# Antibody Fv variants against peptide methionine sulfoxide reductase MsrB

Target, MsrB: MAQTPRKVQLSDEEWRRRLSPEEYRVAREGGTEPAFTGRYWDHKEEGVYRCVCCGTPLFSSETKYDSGTGWPSFWAPIEEANVAYREDRSLLMRRTEVLCAACDAHLGHVFDDGPPPTGRRYCMNSAALRFSPGPPPG

Starting Fv, each chain numbered sequentially: VH: EVQLQQSGAELVKPGASVKLSCKASGYTLTNSLIHWVKQRPGRGLEWIGRIAFVNGSTKYNEKFKSKATLTVDKPSSTAYMQLSSLTSEDSAVYYCARLVGSEDGSYFYWGQGTTLTVSS VL: QAVVTQESALTTSPGETVTLTCRSSTGAVTAGSGANWVQEKPDHLFTGLIGGTSNRVPGVPARFSGSLIGNKAALTITGAQTEDEAIYFCALRYNYLLVFGGGTKLTVL

Folding the sequences together gives this model.
């Protein structure tokens, strides 16, 4: 019984004004931050990771784990309806892009090599996320 | 091929300090952690700690927190480990290993090792 | 403190498939353990083989593969060669802490 979040659509010019150049390059242009350079790959505080573009809650600290990849990793989104998926066509047949369902921000990729209970690894760019401390919303 | 060139063998007296180096050639270290590992005969491998090259962020094995200090020099692509208050227990081969970030799983390139002998 | 356990020694023959294992004292090895495999040959020659459980280091021969089998990390050498005679260490990650196994001496007769 998933609900699609409300769409947030802004022009490229409006996103460029709201976002730093690195945030725009990653979240709007589909770039990837270099491993071990982002704010959150080793971040452990309790809270919620929101879309850097539109503020939609995407991941809870409760699902964050240390994957050793150099990017922040989660075994589930905070709410399944808040993320969308798109096939990333490559010679390697295992990449599924993860997007913010509200604003289509590029977040990163999901893999099947994650821990229980889901077995999934959401490998996200810190530049596409903004952390809010405190208990996740119900 | 990525090569990590470690500094040469050291012979030092107890109580001294030594600074070992680990230089990358042919590649940048910006998306890497540099790990340091101790090998003694019959004792296997012990992880000492690691340092993120981009910002100098460190984590240490608690056993080595008072013994080892990790630093980096970005312009020279060199990582350092200083060992203080040396004793015979510090005699070992010390490796640096570069952990390369990868979405498919991070992996290591290893240096050739530096032999440290602490002898009175 | 976590202990990582490997077979102390294994013997195989050229052309055979051999599997080395890596067990955690704290529970099942998962993808989050980030299993790494390194080969040590004489004169302190260390070569990384596998990272992140199954990711082969560039340039490592395809006969080396990594996986999770029955709560353990595993290194499989499919079609072992005489030059594969070496000591193989695994490492598992516990949060930021890296713990090595005792190493497996592989003999290829």
């Amino acid at each position: 019984m998933a609900q699609t979040p409300r769409k947030v659509q802004l022009s490229d010019e409006e996103w460029r004004r709201r976002l730093s150049p690195e945030e725009y390059r990653v979240a709007r242009e589909g770039g990837t931050e270099p491993a071990f350079t982002g704010r959150y790959w080793d971040h452990k505080e309790e809270g919620v990771y929101r879309c850097v573009c539109c503020g939609t809650p995407l991941f809870s600290s409760e699902t964050k784990y240390d994957s050793g990849t150099g990017w922040p990793s989660f075994w589930a989104p905070i709410e399944e309806a808040n993320v969308a998926y798109r096939e990333d066509r490559s010679l390697l047949m295992r990449r599924t892009e993860v997007l913010c369902a509200a604003c289509d921000a590029h977040l990163g990729h999901v893999f099947d090599d994650g821990p229980p209970p889901t077995g999934r690894r959401y490998c996200m760019n810190s530049a596409a996320l903004r952390f809010s401390p405190g208990p996740p919303p119900g | 091929e990525v090569q990590l060139q470690q500094s040469g063998a050291e012979l030092v007296k107890p109580g001294a300090s030594v600074k070992l180096s680990c230089k990358a050639s042919g590649y940048t270290l910006t998306n890497s952690l540099i790990h340091w590992v101790k090998q003694r005969p019959g004792r296997g491998l012990e992880w000492i700690g690691r340092i993120a090259f981009v910002n100098g962020s460190t984590k240490y094995n608690e056993k080595f927190k008072s013994k080892a200090t990790l630093t980096v020099d970005k312009p020279s692509s060199t990582a350092y480990m200083q060992l203080s208050s040396l004793t015979s227990e510090d005699s070992a081969v010390y490796y640096c290993a570069r952990l390369v970030g990868s979405e498919d799983g991070s992996y290591f390139y290893w240096g050739q090792g530096t032999t440290l002998t602490v002898s009175s | 403190q976590a202990v990582v356990t490997q077979e102390s020694a294994l013997t195989t023959s050229p052309g055979e498939t051999v599997t080395l294992t890596c067990r955690s004292s704290t529970g099942a090895v998962t993808a989050g353990s980030g299993a790494n495999w390194v080969q040590e040959k004489p004169d302190h020659l260390f070569t990384g083989l596998i990272g992140g459980t199954s990711n082969r280091v560039p340039g490592v021969p395809a006969r080396f593969s990594g996986s999770l089998i029955g709560n353990k990390a595993a290194l499989t050498i499919t079609g072992a060669q005489t030059e594969d005679e070496a000591i193989y260490f695994c490492a598992l990650r516990y949060n930021y802490l890296l713990v090595f196994g005792g190493g497996t001496k592989l003999t290829v007769l």

All structures and effects described here were predicted by computation, and none was measured experimentally.

## CDR-H3 and the surrounding loops

Flag on heavy S57D/E103Y: a large predicted affinity loss against the starting baseline. The variant could not be placed reliably on the target. Heavy Glu103 had rested against target Trp71 and Phe111, forming a salt bridge with Arg95 and a backbone hydrogen bond to Arg121. Tyrosine removed that charge, while heavy Asp57 put an acid near target Asp42. Either could have been responsible.

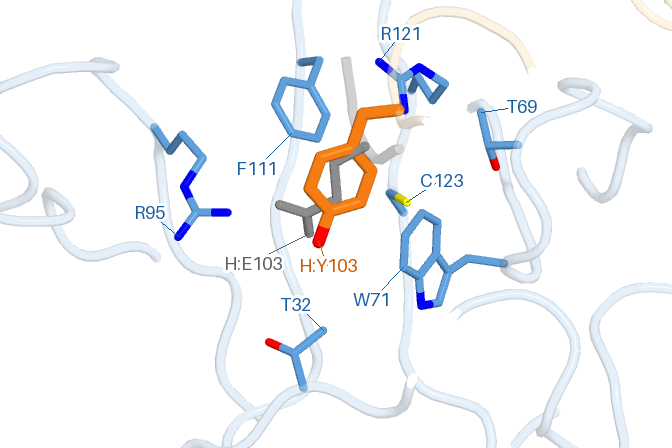
Heavy E103Y near target Trp71, Arg95, Phe111 and Arg121, with the old side chain gray, the new one orange and target residues blue. Throughout, dashed lines are the polar contacts of just the one model drawn; the text follows the consensus of the predictions, so the two can differ.

For heavy S57A/G101F, the computed call was far worse, with no dependable binding geometry. Heavy Ser57 had only grazed target Asp42. Heavy Gly101 had lain near target Ala35, Phe36, Thr69 and Trp71, where a phenyl ring may not have fitted.

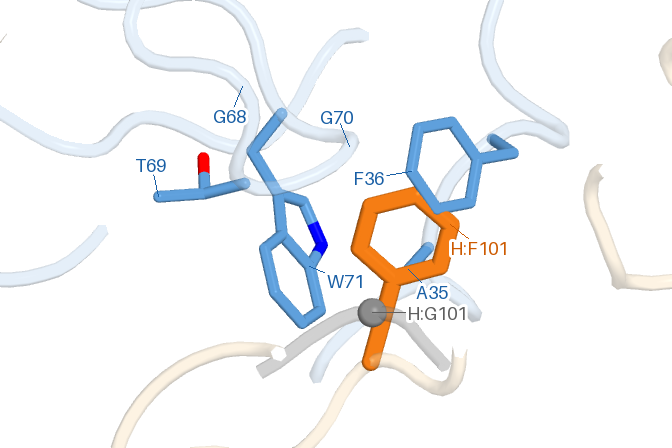
Heavy G101F near target Ala35, Phe36, Thr69 and Trp71, with the variant laid onto the earlier design's pose.

The predicted affinity conferred by heavy S106T with light R93Y trailed the baseline's by a wide margin, and the pose was uncertain. Heavy Ser106 had hydrogen-bonded to the backbone of target Gly68 and Thr69. Light Arg93 had bonded to the backbone of target Asp66 and Ser67 and formed a salt bridge with Asp66. Threonine's branch or tyrosine's lack of charge could have disrupted this network.

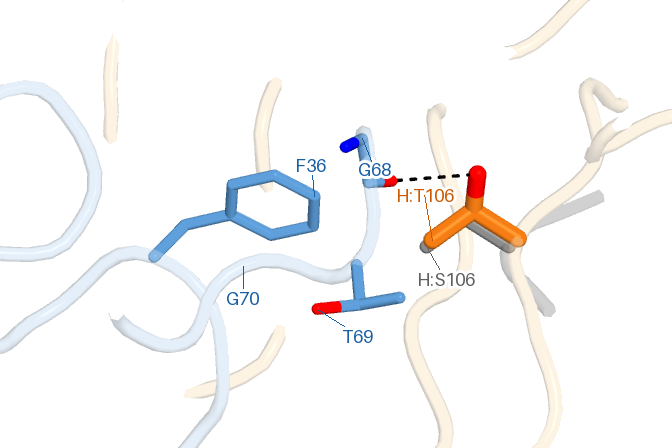
Heavy S106T beside target Gly68 and Thr69.

With heavy L33G and light N95L present, the binder's hold was expected to loosen greatly. No convincing complex emerged. Glycine removed the side chain that had covered target Phe36 and Trp41, and leucine could not reproduce light Asn95's hydrogen bond to target Lys44.

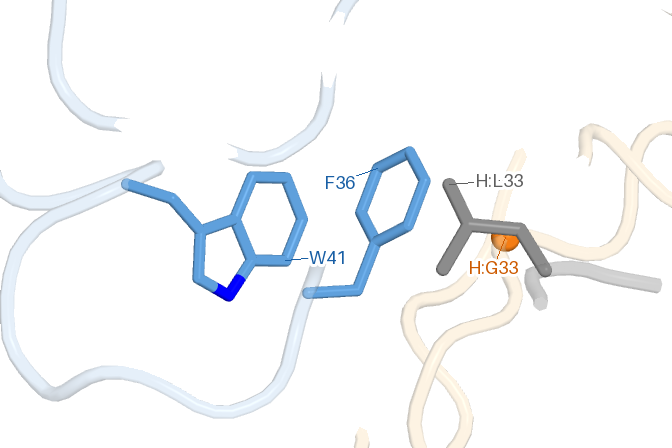
Heavy L33G beside target Phe36 and Trp41.

## CDR-H2 and heavy position 106

Modelled binding after heavy R50H/V54L was weaker. Heavy Leu54 settled against target Thr37, which valine had only brushed. Heavy His50, however, lost arginine's light contact with target Trp41 and Asp42, so giving up a long, positive side chain may have outweighed the added packing.

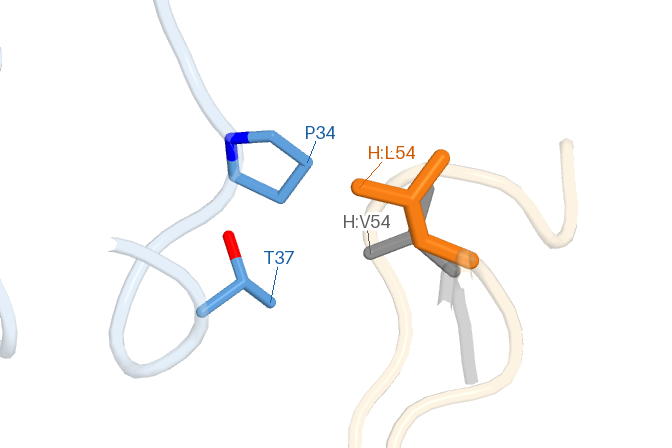
Heavy V54L near target Pro34 and Thr37, with the old binder laid onto the new pose.

Flag on heavy S106N: a predicted affinity loss. Asparagine kept the hydrogen bond to the target Gly68 backbone but not the one to Thr69, and heavy Leu99 came away from target Phe36. New contacts, from heavy Asp104 to target Met93 and light Arg93 to target Gly68, apparently did not compensate.

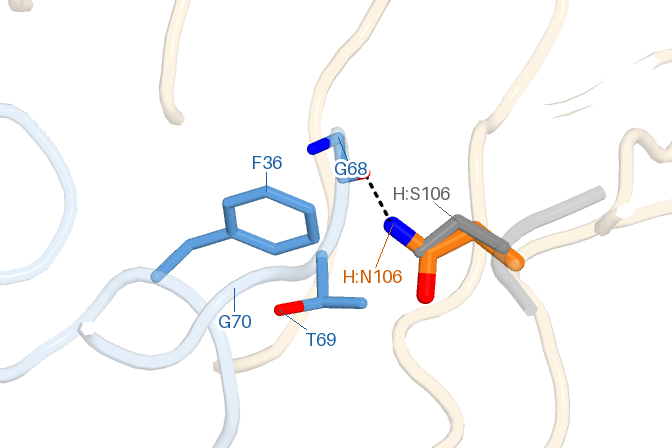
Heavy S106N near target Phe36, Gly68 and Thr69.

For heavy S106T with light V57I, the computed call was far worse, and placement was unreliable. Light Val57, in CDR-L2, had made no lasting target contact. Since both variants carrying heavy Thr106 fared badly, its branch probably fitted poorly against target Gly68 and Thr69, although it was never tried alone.

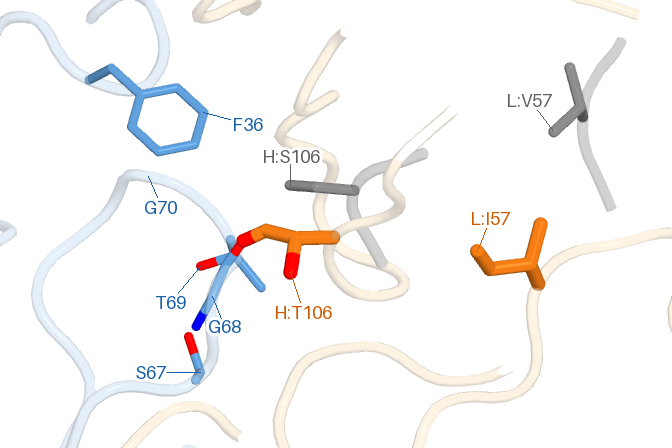
Heavy S106T and light V57I, shown with target Ser67, Gly68 and Thr69.

The predicted affinity conferred by heavy K59M/S106N exceeded the baseline's, and this variant became the baseline. Heavy Asn106 now lay against target Gly68 and hydrogen-bonded to the backbone of Ser67 and Gly68. Heavy Arg50, light Thr30 and light Tyr96 gained packing with target Trp41, Pro116 and Asp42, respectively, while light Asn95 lost its bond to target Lys44.

Because heavy S106N alone had scored below the start, K59M made the difference in this background. Heavy Lys59 had made no lasting contact and methionine only skimmed target Lys44, so the benefit may have come from removing a positive charge near that lysine.

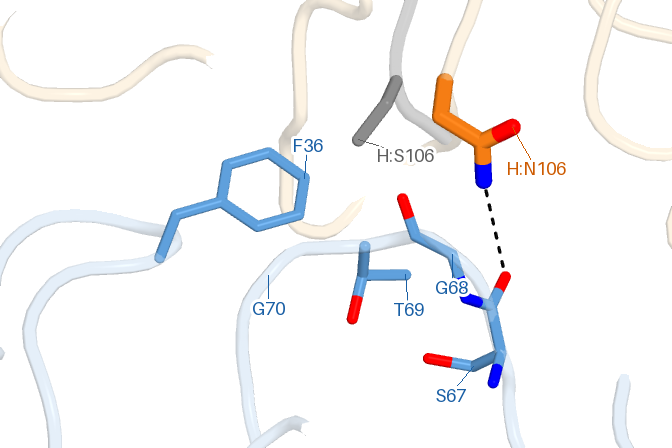
Heavy S106N near target Ser67, Gly68 and Thr69.

With heavy T28S/S57R present, the hold was expected to tighten, and both substitutions were carried forward. Where serine had scarcely reached target Asp42, heavy Arg57 formed a salt bridge with it and hydrogen-bonded to the Gly38 backbone. Heavy position 28 stayed off the target, making arginine the likelier, though unisolated, contributor. Light Tyr96 lost a backbone hydrogen bond to target Asp66.

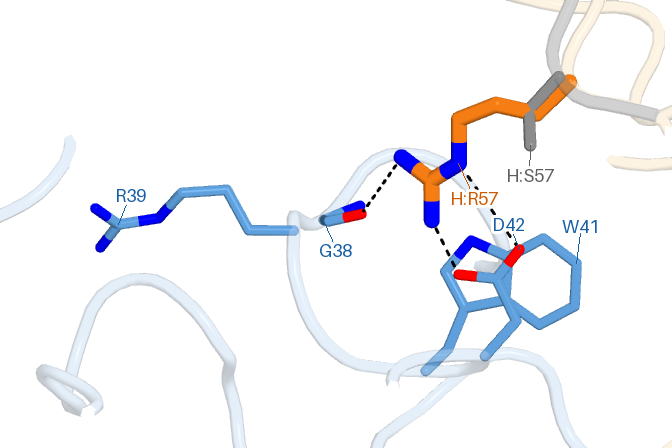
Heavy S57R near target Gly38 and Asp42.

## The surface around target Phe36 and Asp66

Modelled binding after heavy L33S/D104E was much weaker. Heavy Ser33 still met target Phe36 but no longer Trp41, suggesting that it was too small and polar to cover both rings. Heavy Glu104 lost aspartate's marginal contacts with target Asp113 and Arg121. Heavy Arg57's bond to target Gly38 and light Arg93's salt bridge with target Asp66 also disappeared.

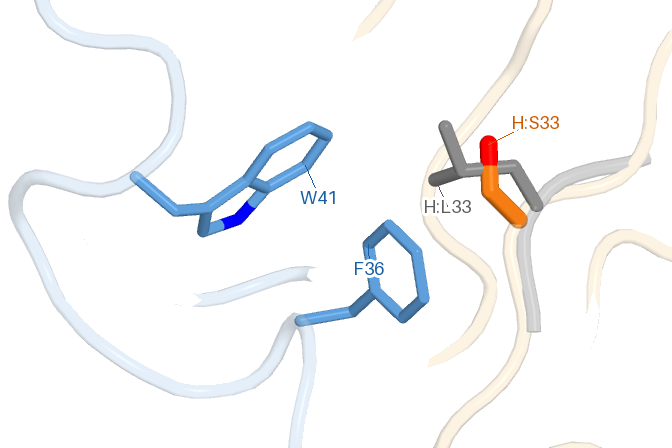
Heavy L33S beside target Phe36 and Trp41.

Flag on heavy S102W with light R93P: a large predicted affinity loss. Heavy Ser102 had shared a backbone hydrogen bond with target Thr69, whereas tryptophan merely grazed Trp71. Light Pro93 touched target Gly68 but gave up arginine's salt bridge and hydrogen bonds at Asp66 and Ser67. Heavy Asn106 also lost its bond to target Ser67. New CDR-L1 contacts with target Asp113 seemingly could not replace this polar network.

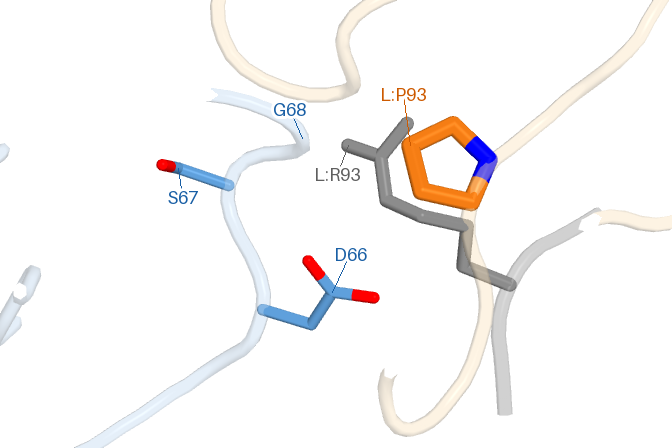
Light R93P near target Asp66, Ser67 and Gly68.

For heavy L99G with light Y96I, the computed call was far worse, with no trustworthy pose. Heavy Leu99 had leaned on target Phe36. Light Tyr96 had spanned target Asp42, Lys44 and Asp66 and hydrogen-bonded to Lys64. Both replacements offered less surface, and their effects could not be separated.

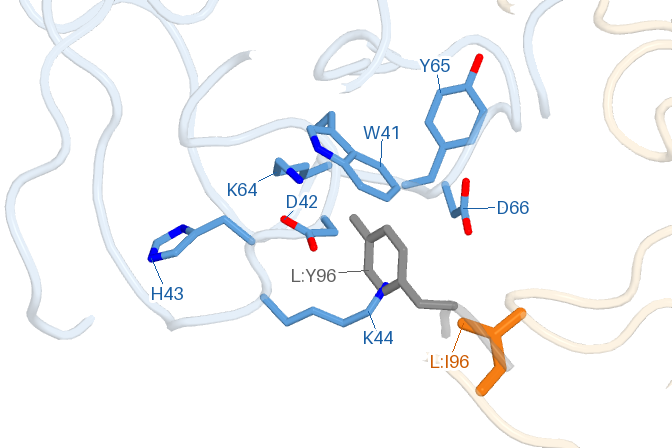
Light Y96I near target Asp42, Lys44, Lys64 and Asp66.

The predicted affinity conferred by heavy R57E with light Y96F trailed the baseline's. Heavy Glu57 lost the bond to target Gly38 and replaced the Asp42 salt bridge with a probably repulsive pairing of acids. Light Phe96 kept the ring's contacts, adding packing with target Trp41 and a backbone bond to Asp66, but lacked the hydroxyl to bond with Lys64.

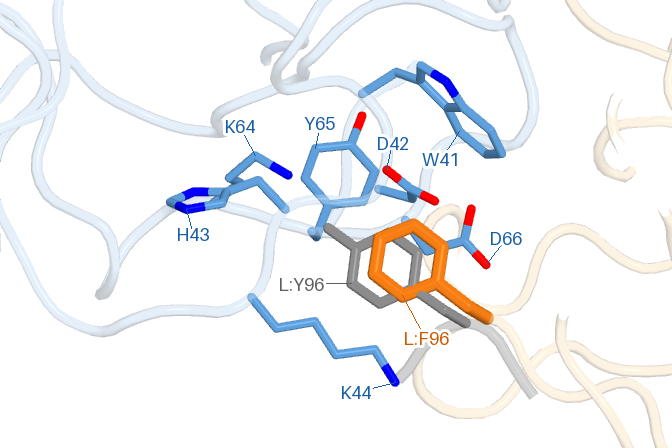
Light Y96F near target Trp41, Asp42, Lys44, Lys64 and Asp66.

With heavy L99H present, the hold was expected to tighten, and the variant became the baseline. Histidine preserved leucine's contact with target Phe36, reached Gly68 and hydrogen-bonded to its backbone. Light Tyr96 also regained its backbone bond to target Asp66. This lone substitution suggested that a polar ring suited a site where an aromatic side chain adjoined exposed backbone.

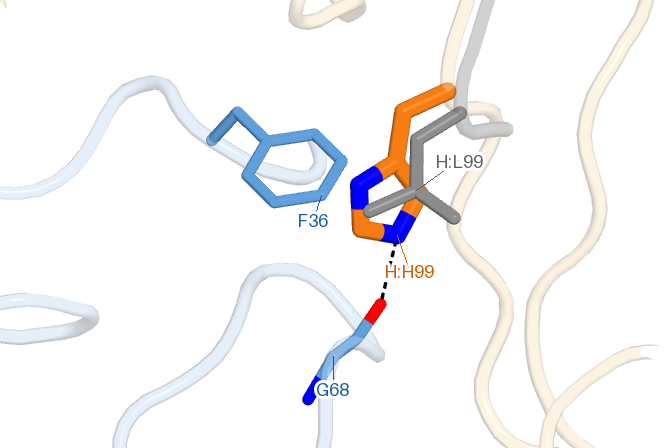
Heavy L99H beside target Phe36 and Gly68.

## CDR-L1 and neighboring loops

Modelled binding after heavy N106L with light G32H was much weaker. Heavy Leu106 still touched target Gly68 but could not supply asparagine's hydrogen bond to Ser67. Light His32 pressed against target Tyr65 and Pro115, which glycine had only brushed, while light Thr30 and Ala31 lost contact with target Pro116 and Gly114, respectively. Either the missing bond or a displaced CDR-L1 could have mattered.

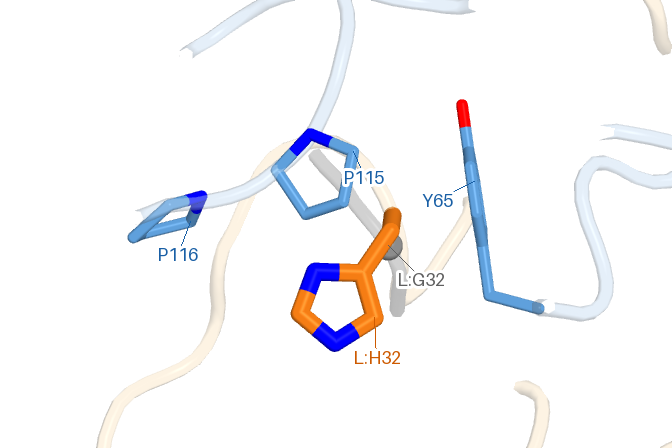
Light G32H near target Tyr65, Pro115 and Pro116.

Flag on heavy D104M with light G32Q: essentially no predicted change in affinity, so the baseline stayed. Heavy Met104 turned a glancing contact with target Phe111 into packing. Light Gln32 did likewise at target Tyr65 and Pro115, and light Ala31 also reached Pro115. The contacts did not explain why this brought no gain.

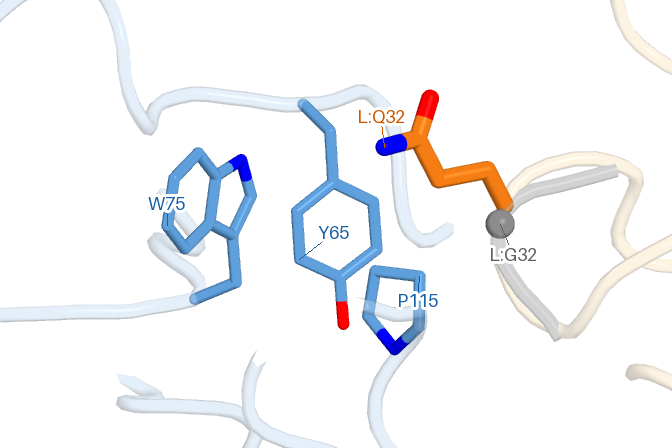
Light G32Q near target Tyr65, Trp75 and Pro115.

For heavy L33F with light Y96Q, the computed call was far worse, and the binding geometry was unresolved. Phenylalanine may have crowded target Phe36 and Trp41, where leucine had fitted. Glutamine removed the light-chain ring that had lain across target Asp42, Lys44 and Asp66 and presented a hydroxyl to Lys64.

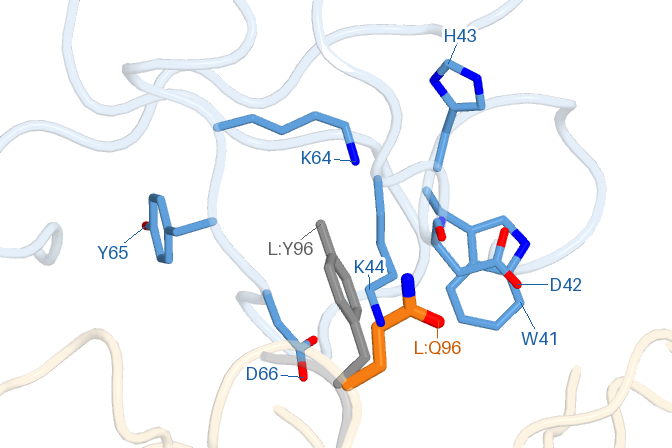
Light Y96Q near target Asp42, Lys44, Lys64 and Asp66, with the variant laid onto the earlier design's pose.

## What MsrB wants from a binder

The best design carried heavy T28S/S57R/K59M/L99H/S106N and an unchanged light chain. It was predicted to bind far better than the start, with a confidently modelled interface.

Final Fv: VH: EVQLQQSGAELVKPGASVKLSCKASGYSLTNSLIHWVKQRPGRGLEWIGRIAFVNGRTMYNEKFKSKATLTVDKPSSTAYMQLSSLTSEDSAVYYCARHVGSEDGNYFYWGQGTTLTVSS VL: QAVVTQESALTTSPGETVTLTCRSSTGAVTAGSGANWVQEKPDHLFTGLIGGTSNRVPGVPARFSGSLIGNKAALTITGAQTEDEAIYFCALRYNYLLVFGGGTKLTVL

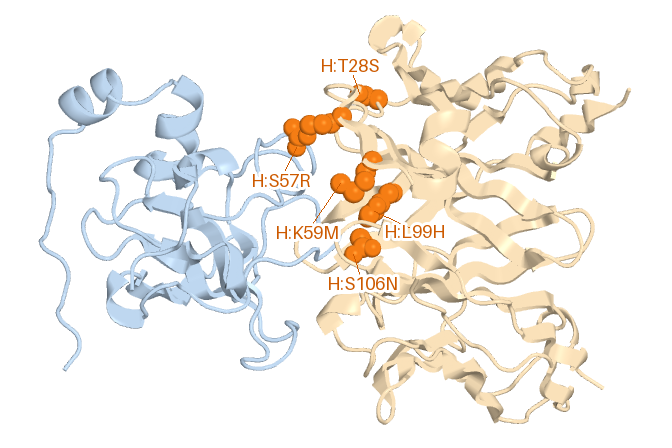
The whole final complex, with the target pale blue, the binder pale orange and side chains that differ from the start as orange spheres.

The predictions favored complementary charges: heavy Arg50 and Arg57 at target Asp42, light Arg93 at target Asp66, and heavy Glu103 at target Arg95. Near target Lys44, they preferred neutral heavy Met59 to lysine, at least alongside heavy Asn106.

Along the target backbone from Ser67 to Thr69, they favored hydrogen-bonding partners: heavy His99, the backbone of heavy Ser102, and heavy Asn106 when paired with Met59. Packing came from a medium-sized aliphatic side chain, heavy Leu33, on target Phe36 and Trp41, and from a hydroxyl-bearing ring, light Tyr96, among target Asp42, Lys44, Lys64 and Asp66.

The models argued against acids at heavy 57, bulky rings at heavy 101 to 103, threonine or leucine at heavy 106, and replacing heavy Leu33, light Arg93 or light Tyr96. These cautions came from paired substitutions, so individual blame remained uncertain. Extra packing at heavy 104 and light 32 brought no predicted benefit.